Reading a nanobody interface on a BlaI/MecI/CopY family regulator

The target is a bacterial transcriptional regulator of the BlaI/MecI/CopY family, possibly a single domain of it. Its site spans helices, strands and loops, mixing hydrophobic and charged side chains.

Target sequence: MKPTDAELEILHVLWANGPSTVRQVHENLSQSRDIGYTTALKLMQIMHEKGLLTRDTDPERNSRSHTYSAAVTEEDTQRGLVDRFVETAFRGSASKLVMQVLGQHKASRQELDEIKDLLSRLDSE

Starting nanobody: QLQLVESGGGLVQAGGSMRLSCAASRNIRFLAVGWHRQAPGKQRELVAKILNDLPAYADSVKGRFTISRDNTKNTVYLQMNSLKVEDTAVYYCAAENLFGGKQYWGQGTQVTVSS

Predicted complex (target, then binder):
């Protein structure tokens, strides 16, 4: 599933804050941009239908309020982005891009580890 | 909708340095952001691009240009050193959602390198 820009913003809120209601996500997004509550509600319902979010209807909390959680992890999402970046940057081979990065050591430790994992998966197949 | 605003262009002598900035109107954490340039009569070409802290460079600028970003300011920078007359171009900031393929473009900023 390919998250849109708006969907990634919502996932980021959920990764940072944990399970949240639409109201809580909307309040967080409204700190940085003008977004309506009904727009946030629609996006999160669509994201649930697409499998990007799970929804909890636990009656112990508020039986009328859904709590949403990210169905995908930040780590897996970042790995997918790094995979795409390595494959598509400058239309060169993945090894050329990896050599640029390793030669300059400009990526984070996590990003370097994700590149190493990608290379390991390709080698073991 | 994402807006990108470039700044920092202008006139510089060959061998000099210049820093371009690209300010985004909202969070760019999950976007690949980069710089393209178009010299007069030439096709637009990718110069440099960054995802998080992972940069990539065109061969023609490698070792002379450095791309970086500041997530707290939603801003991407292009530090250009050892400038050459052939670096003269309009430089455009671009951002891309690698999952969805949508691209956003700034208005461009002129860089002129005189001999």
């Amino acid at each position: 599933m390919k998250p849109t820009d708006a969907e990634l913003e919502i996932l980021h809120v959920l990764w940072a804050n944990g399970p949240s209601t639409v109201r809580q996500v909307h309040e967080n997004l409204s700190q940085s941009r003008d977004i309506g509550y009904t727009t946030a509600l629609k996006l999160m319902q669509i994201m649930h239908e697409k499998g990007l979010l799970t929804r909890d209807t636990d009656p112990e909390r508020n039986s009328r309020s859904h709590t949403y959680s990210a169905a995908v992890t930040e780590e897996d999402t970042q790995r997918g982005l790094v995979d795409r970046f390595v494959e598509t940057a400058f239309r060169g081979s993945a090894s050329k891009l990896v050599m640029q990065v390793l030669g300059q050591h400009k990526a984070s430790r996590q990003e370097l580890d994700e590149i190493k994992d990608l290379l390991s998966r390709l080698d073991s197949e | 909708q994402l807006q990108l605003v470039e700044s920092g262009g202008g006139l510089v002598q060959a061998g000099g340095s210049m820093r371009l900035s690209c300010a985004a109107s909202r969070n760019i954490r999950f976007l690949a952001v980069g710089w393209h340039r178009q010299a007069p009569g030439k096709q637009r070409e990718l110069v440099a691009k960054i995802l998080n802290d992972l940069p990539a460079y065109a061969d023609s600028v490698k070792g002379r240009f450095t791309i970086s970003r500041d997530n707290t300011k939603n801003t991407v920078y292009l530090q250009m050193n050892s400038l050459k007359v052939e670096d003269t171009a309009v430089y455009y900031c671009a951002a891309e959602n690698l999952f969805g393929g949508k691209q956003y473009w700034g208005q461009g900023t002129q860089v002129t390198v005189s001999s």

Residues are numbered sequentially along each chain, not by an antibody scheme. All structures and outcomes here come from computation, not experiment. Each mutant is built on and compared with the current lead, initially the starting nanobody.

Is alanine 32 to serine, in the binder's CDR1, tolerated without loss of predicted affinity? Prediction: no, much is lost. Ala32 rests against target Phe85, and the mutant cannot be placed reliably. A hydroxyl may be unwelcome beside that hydrophobic ring.

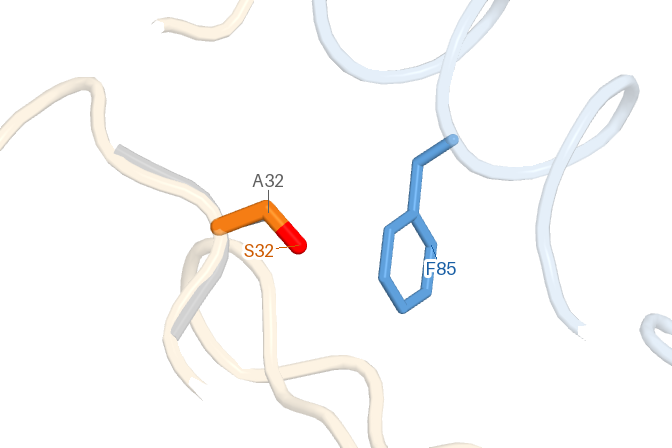
Alanine 32 to serine, overlaid on the earlier pose near target Phe85, with the old side chain gray, the new orange and the target blue. Each close-up shows one of several predicted models, with close polar atoms joined by dashes; the text counts only contacts that most of the models share.

Do arginine 26 to glutamine in CDR1 and proline 55 to tryptophan in CDR2 make a weaker predicted binder? Prediction: yes, weaker. Position 26 gives up salt bridges to target Asp5 and Glu9, while the bulky tryptophan meets target Gln100 instead of Lys106. Either edit could be responsible.

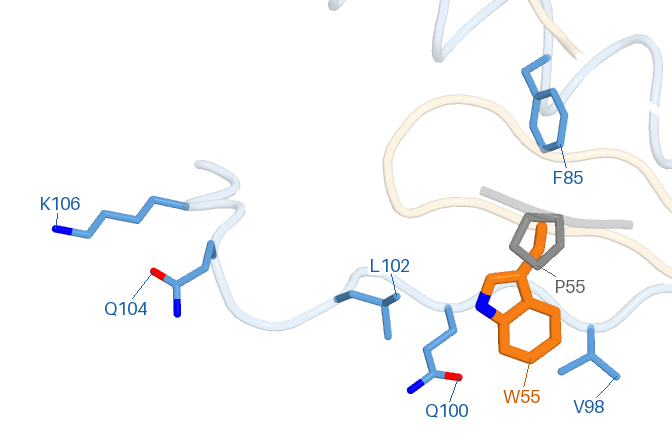
Proline 55 to tryptophan, with target Gln100 and Lys106.

Assume proline 55 to alanine is introduced. Is binding predicted to drop? Prediction: no, it rises, and this becomes the current lead. Contact with target Lys106 gives way to a backbone hydrogen bond with target Gln100. Unlike proline, alanine has a backbone NH, which probably helps it pair with that strand.

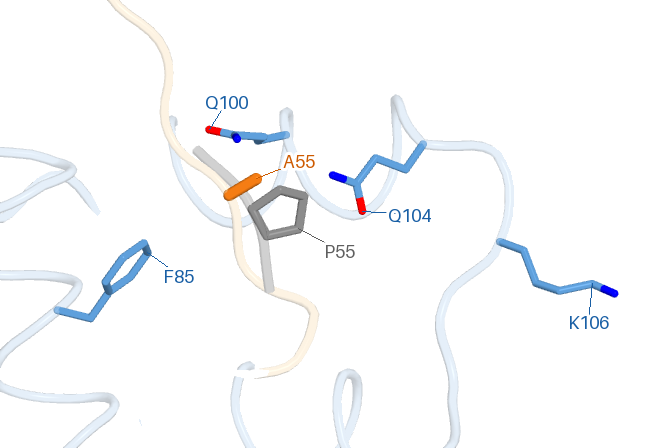
Proline 55 to alanine, with target Gln100 and Lys106.

True or false: phenylalanine 99 to lysine, in CDR3, costs predicted binding. Prediction: true, a great deal. The ring lies against target Lys2, Pro3, Thr77, Gly80 and Leu81, and with lysine no dependable complex emerges. This pocket likely suits a charge poorly.

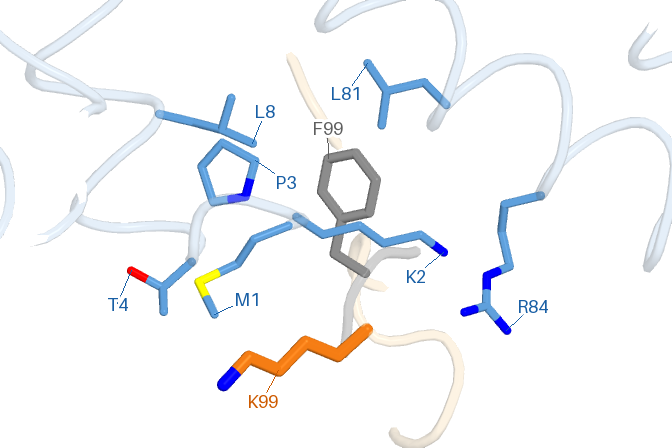
Phenylalanine 99 to lysine, with target Lys2, Pro3, Leu81 and Arg84.

Is arginine 26 to isoleucine expected to be tolerated? Prediction: yes, affinity is about unchanged, and the current lead stays. The salt bridges to target Asp5 and Glu9 vanish, while binder Ile50 and Asp53 gain contact with target Leu102. The bridges may be worth little, or the gains may offset them.

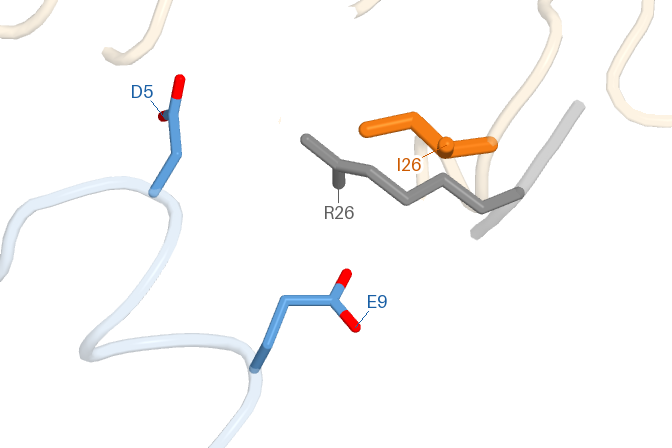
Arginine 26 to isoleucine, with target Asp5 and Glu9.

Do alanine 55 to isoleucine and phenylalanine 99 to valine weaken modelled binding? Prediction: yes, severely, leaving no trustworthy pose. Isoleucine might crowd the backbone bond to target Gln100, and valine might underfill the pocket by target Pro3 and Leu81, but the effects cannot be separated.

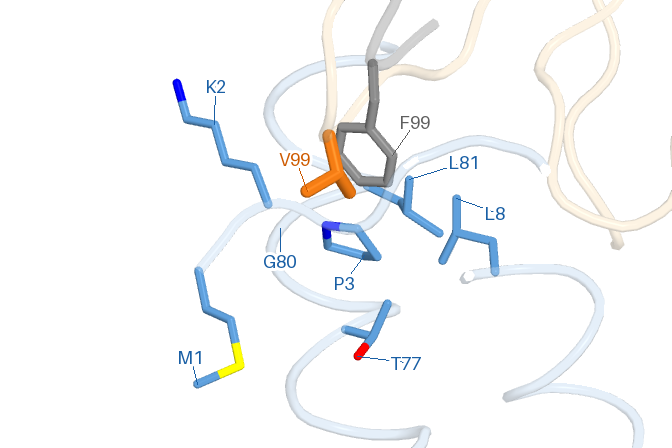
Phenylalanine 99 to valine, with target Pro3, Thr77 and Leu81.

Assume phenylalanine 99 to asparagine is introduced. Is binding predicted to drop? Prediction: yes, it drops. Asparagine still touches target Lys2 and hydrogen-bonds to the backbone of target Pro3, but no longer reaches target Thr77, Gly80 or Leu81. The polar bond apparently cannot replace the ring's packing.

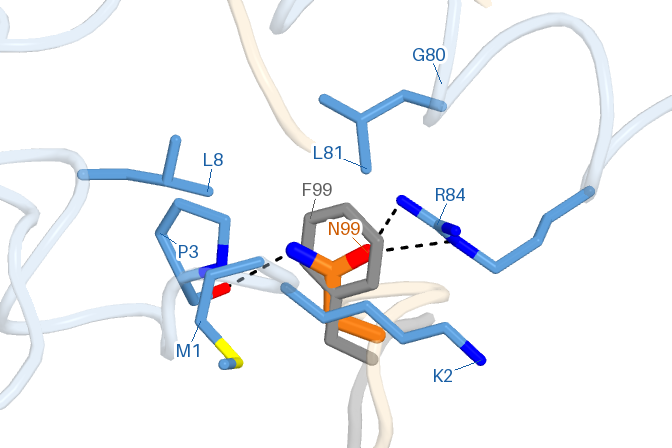
Phenylalanine 99 to asparagine, with target Lys2, Pro3 and Leu81.

True or false: leucine 51 to valine, in CDR2, costs predicted binding. Prediction: true, and heavily. Leucine nestles against target Leu81, Val82 and Phe85, whereas the mutant finds no convincing placement. Valine is also hydrophobic, so its shorter reach or different branching is the likely problem.

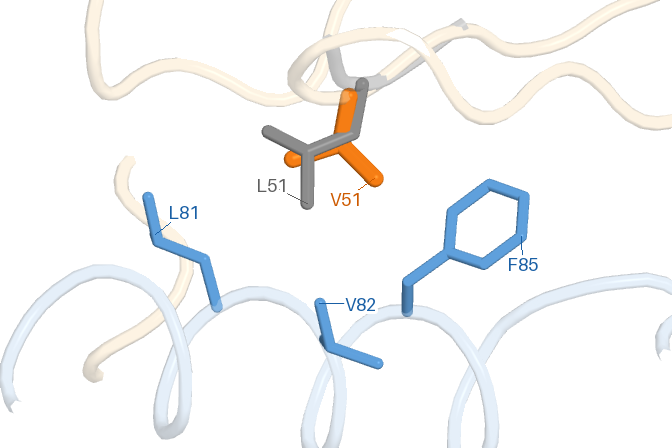
Leucine 51 to valine, with target Leu81, Val82 and Phe85.

Are arginine 26 to glutamine and, in CDR3, glutamine 103 to glutamate expected to be tolerated? Prediction: yes, and affinity even improves, so both enter the current lead. Gln26 loses the bridges to target Asp5 and Glu9 and only grazes target Arg33, while binder Arg29 takes up a bridge to target Glu9. Position 103 makes no lasting contact before or after. Both edits make the binder more negative, and neither can claim the gain alone.

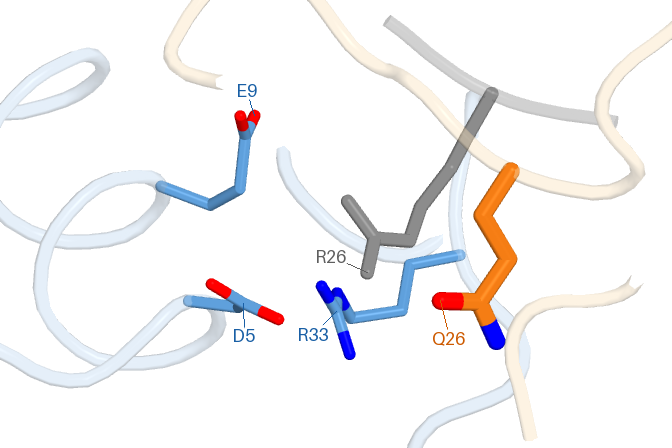
Arginine 26 to glutamine, with target Asp5, Glu9 and Arg33.

Does glycine 100 to isoleucine, in CDR3, make a weaker predicted binder? Prediction: no, a stronger one, which becomes the current lead. Glycine has no steady partner, but isoleucine leans on target Lys2 and Thr4, and binder Asn97 and Tyr104 gain packing against target Asp5. The extra buried surface plausibly explains the improvement.

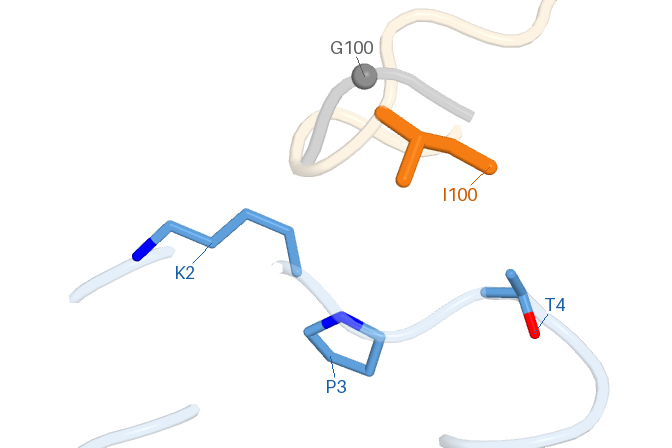
Glycine 100 to isoleucine, with target Lys2, Pro3 and Thr4.

Assume leucine 31 to phenylalanine in CDR1 and aspartate 53 to serine in CDR2 are introduced. Is binding predicted to drop? Prediction: yes, it falls. Phe31 presses on target Asp5, which leucine only brushes, but the binder shifts. Position 53 loses its hydrogen bonds to the target backbone at Leu102, Lys106 and Ala107, and just skims target Glu111. Either edit might drive the shift.

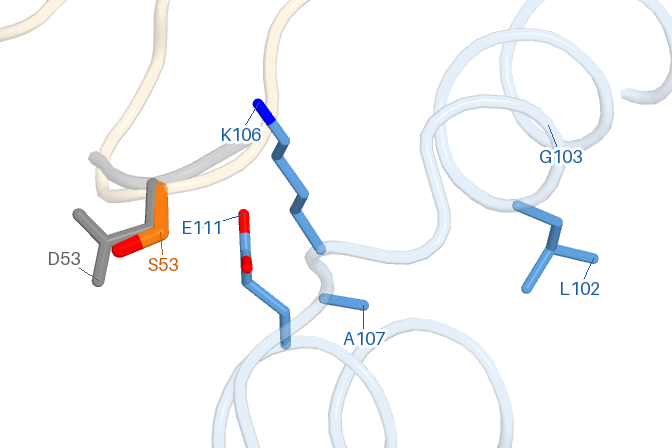
Aspartate 53 to serine, with target Leu102, Lys106, Ala107 and Glu111.

True or false: aspartate 53 to threonine with phenylalanine 99 to asparagine costs predicted binding. Prediction: true, by a wide margin. The binder moves, and Thr53 trades target Leu102, Lys106 and Ala107 for Gln110, Glu111 and Glu114. Of the ring's target partners, Asn99 keeps only Lys2 and Pro3, so two parts of the interface are disturbed at once.

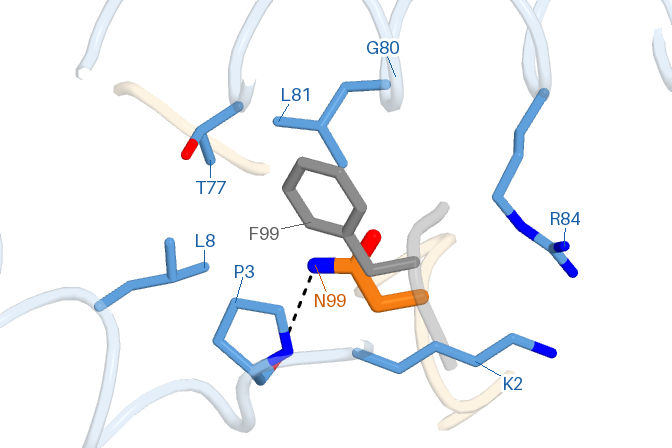
Phenylalanine 99 to asparagine in the double mutant, with target Lys2, Pro3 and Leu81.

Is phenylalanine 99 to asparagine alone expected to be tolerated in the current lead? Prediction: no, affinity falls sharply. Asparagine hydrogen-bonds to target Pro3 and Arg84 but abandons target Leu8, Thr77, Gly80 and Leu81. This edit is therefore enough for a large loss, probably because it leaves the pocket partly empty.

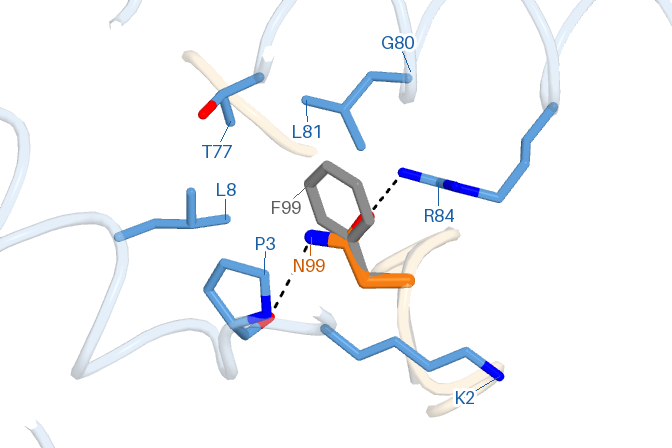
Phenylalanine 99 to asparagine, with target Pro3, Leu8, Leu81 and Arg84.

Do leucine 51 to aspartate and asparagine 52 to aspartate weaken modelled binding? Prediction: yes, greatly. In the current lead, Leu51 covers target Leu81, Val82 and Phe85, and binder Asn52 hydrogen-bonds to target Gln78. The mutant has no credible pose. Burying charge on that hydrophobic patch is probably costly, though neither edit is tested alone.

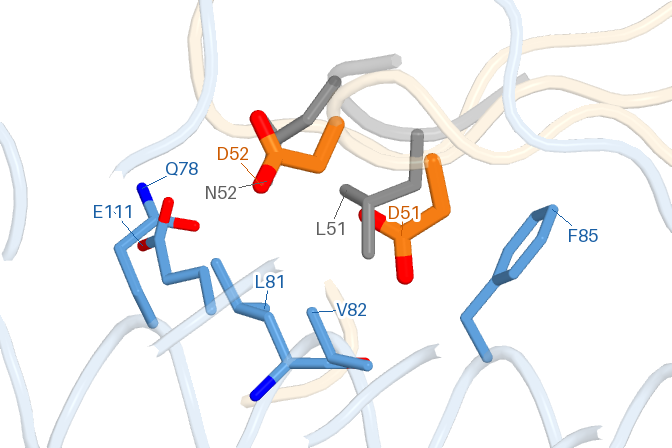
Leucine 51 and asparagine 52 to aspartate, overlaid on the earlier pose near target Gln78, Leu81, Val82 and Phe85.

Assume phenylalanine 30 to isoleucine is introduced in CDR1. Is binding predicted to drop? Prediction: yes, steeply. The ring spans target Leu8, His12, Trp15 and Leu81, of which isoleucine reaches only Leu8. Binder Arg29 also loses its bridge to target Glu9. Being hydrophobic seems insufficient here.

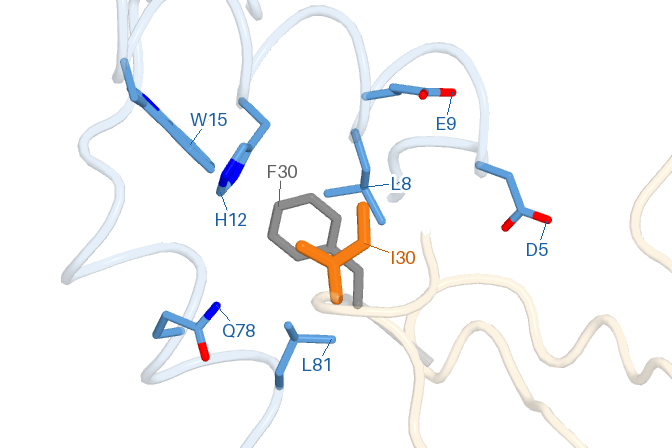
Phenylalanine 30 to isoleucine, with target Leu8, His12, Trp15 and Leu81.

True or false: phenylalanine 30 to serine costs predicted binding. Prediction: true, binding is lost. Serine gives up target Trp15 and Leu81, but touches target Leu8 and hydrogen-bonds to target His12. That bond may be why it suffers less than isoleucine, although neither matches the ring's breadth.

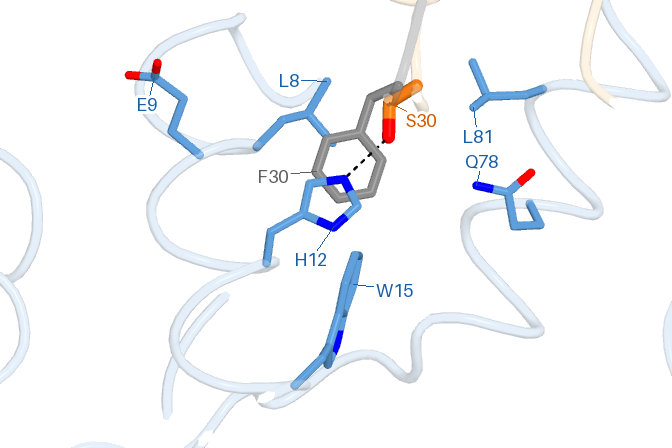
Phenylalanine 30 to serine, with target Leu8, His12 and Trp15.

Are tyrosine 57 to aspartate in CDR2 and asparagine 97 to aspartate in CDR3 expected to be tolerated? Prediction: no, much affinity is lost, and the pose becomes uncertain. Tyr57 pairs its backbone with target Val98 and lies against target Gln100, while binder Asn97 hydrogen-bonds to target Pro3 and Asp5. Losing the ring, placing an acid beside Asp5, or both could be responsible.

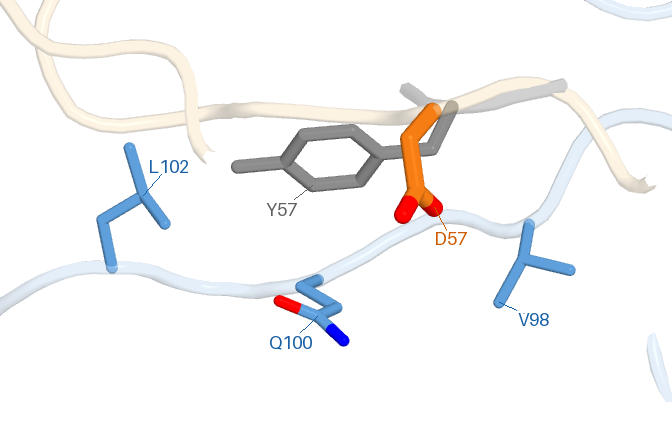
Tyrosine 57 to aspartate, overlaid on the earlier pose near target Val98, Gln100 and Leu102.

Do aspartate 53 to serine and isoleucine 100 to serine make a weaker predicted binder? Prediction: no, binding is about unchanged, and the current lead stays. Ser53 keeps the backbone bond to target Leu102 and exchanges target Lys106 and Ala107 for Glu111. Ser100 leaves target Lys2 and Thr4 and hardly reaches Pro3. Binder Ala56 gains contact with target Phe85, but the contacts do not fully explain the level result.

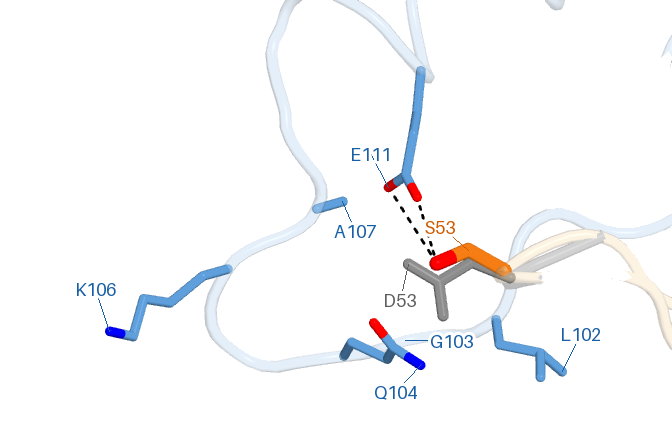
Aspartate 53 to serine, with target Leu102, Lys106 and Glu111.

Assume isoleucine 100 to proline is introduced. Is binding predicted to drop? Prediction: yes, drastically. Isoleucine sits against target Lys2 and Thr4, whereas proline yields no reliable complex. Since designs with glycine or serine here still dock, proline's constrained backbone is a likelier cause than lost packing alone.

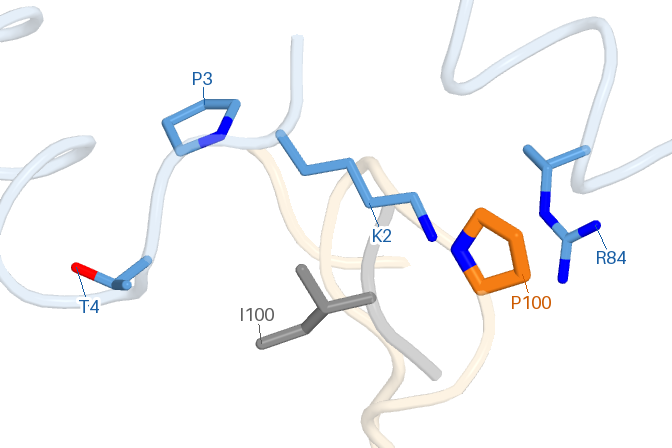
Isoleucine 100 to proline, with target Lys2, Pro3 and Thr4.

The best design overall carries arginine 26 to glutamine, proline 55 to alanine, glycine 100 to isoleucine and glutamine 103 to glutamate. It is predicted to bind far better than the start, with a confidently modelled interface.

Final sequence: QLQLVESGGGLVQAGGSMRLSCAASQNIRFLAVGWHRQAPGKQRELVAKILNDLAAYADSVKGRFTISRDNTKNTVYLQMNSLKVEDTAVYYCAAENLFIGKEYWGQGTQVTVSS

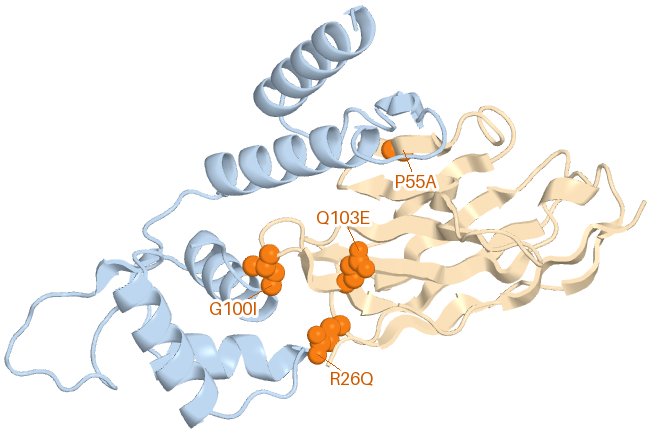
The whole final complex, with the target pale blue, the binder pale orange and side chains that differ from the start as orange spheres.

The predictions favor a binder with three hydrophobic anchors: Phe30 against target Leu8, His12, Trp15 and Leu81; Leu51 against target Leu81, Val82 and Phe85; and Phe99 between the target's N-terminus and the helix bearing its Leu81. They also favor alanine over serine at binder position 32 and a CDR2 backbone free to pair with target Val98, Gln100 and Leu102, helped by alanine at binder position 55. Isoleucine improves on glycine at binder position 100, though serines at both 53 and 100 do about as well, and position 26 needs no arginine. The predictions argue against replacing the anchors with smaller or polar residues, against proline at 55 or 100, and against paired aspartates at 51 and 52 or at 57 and 97.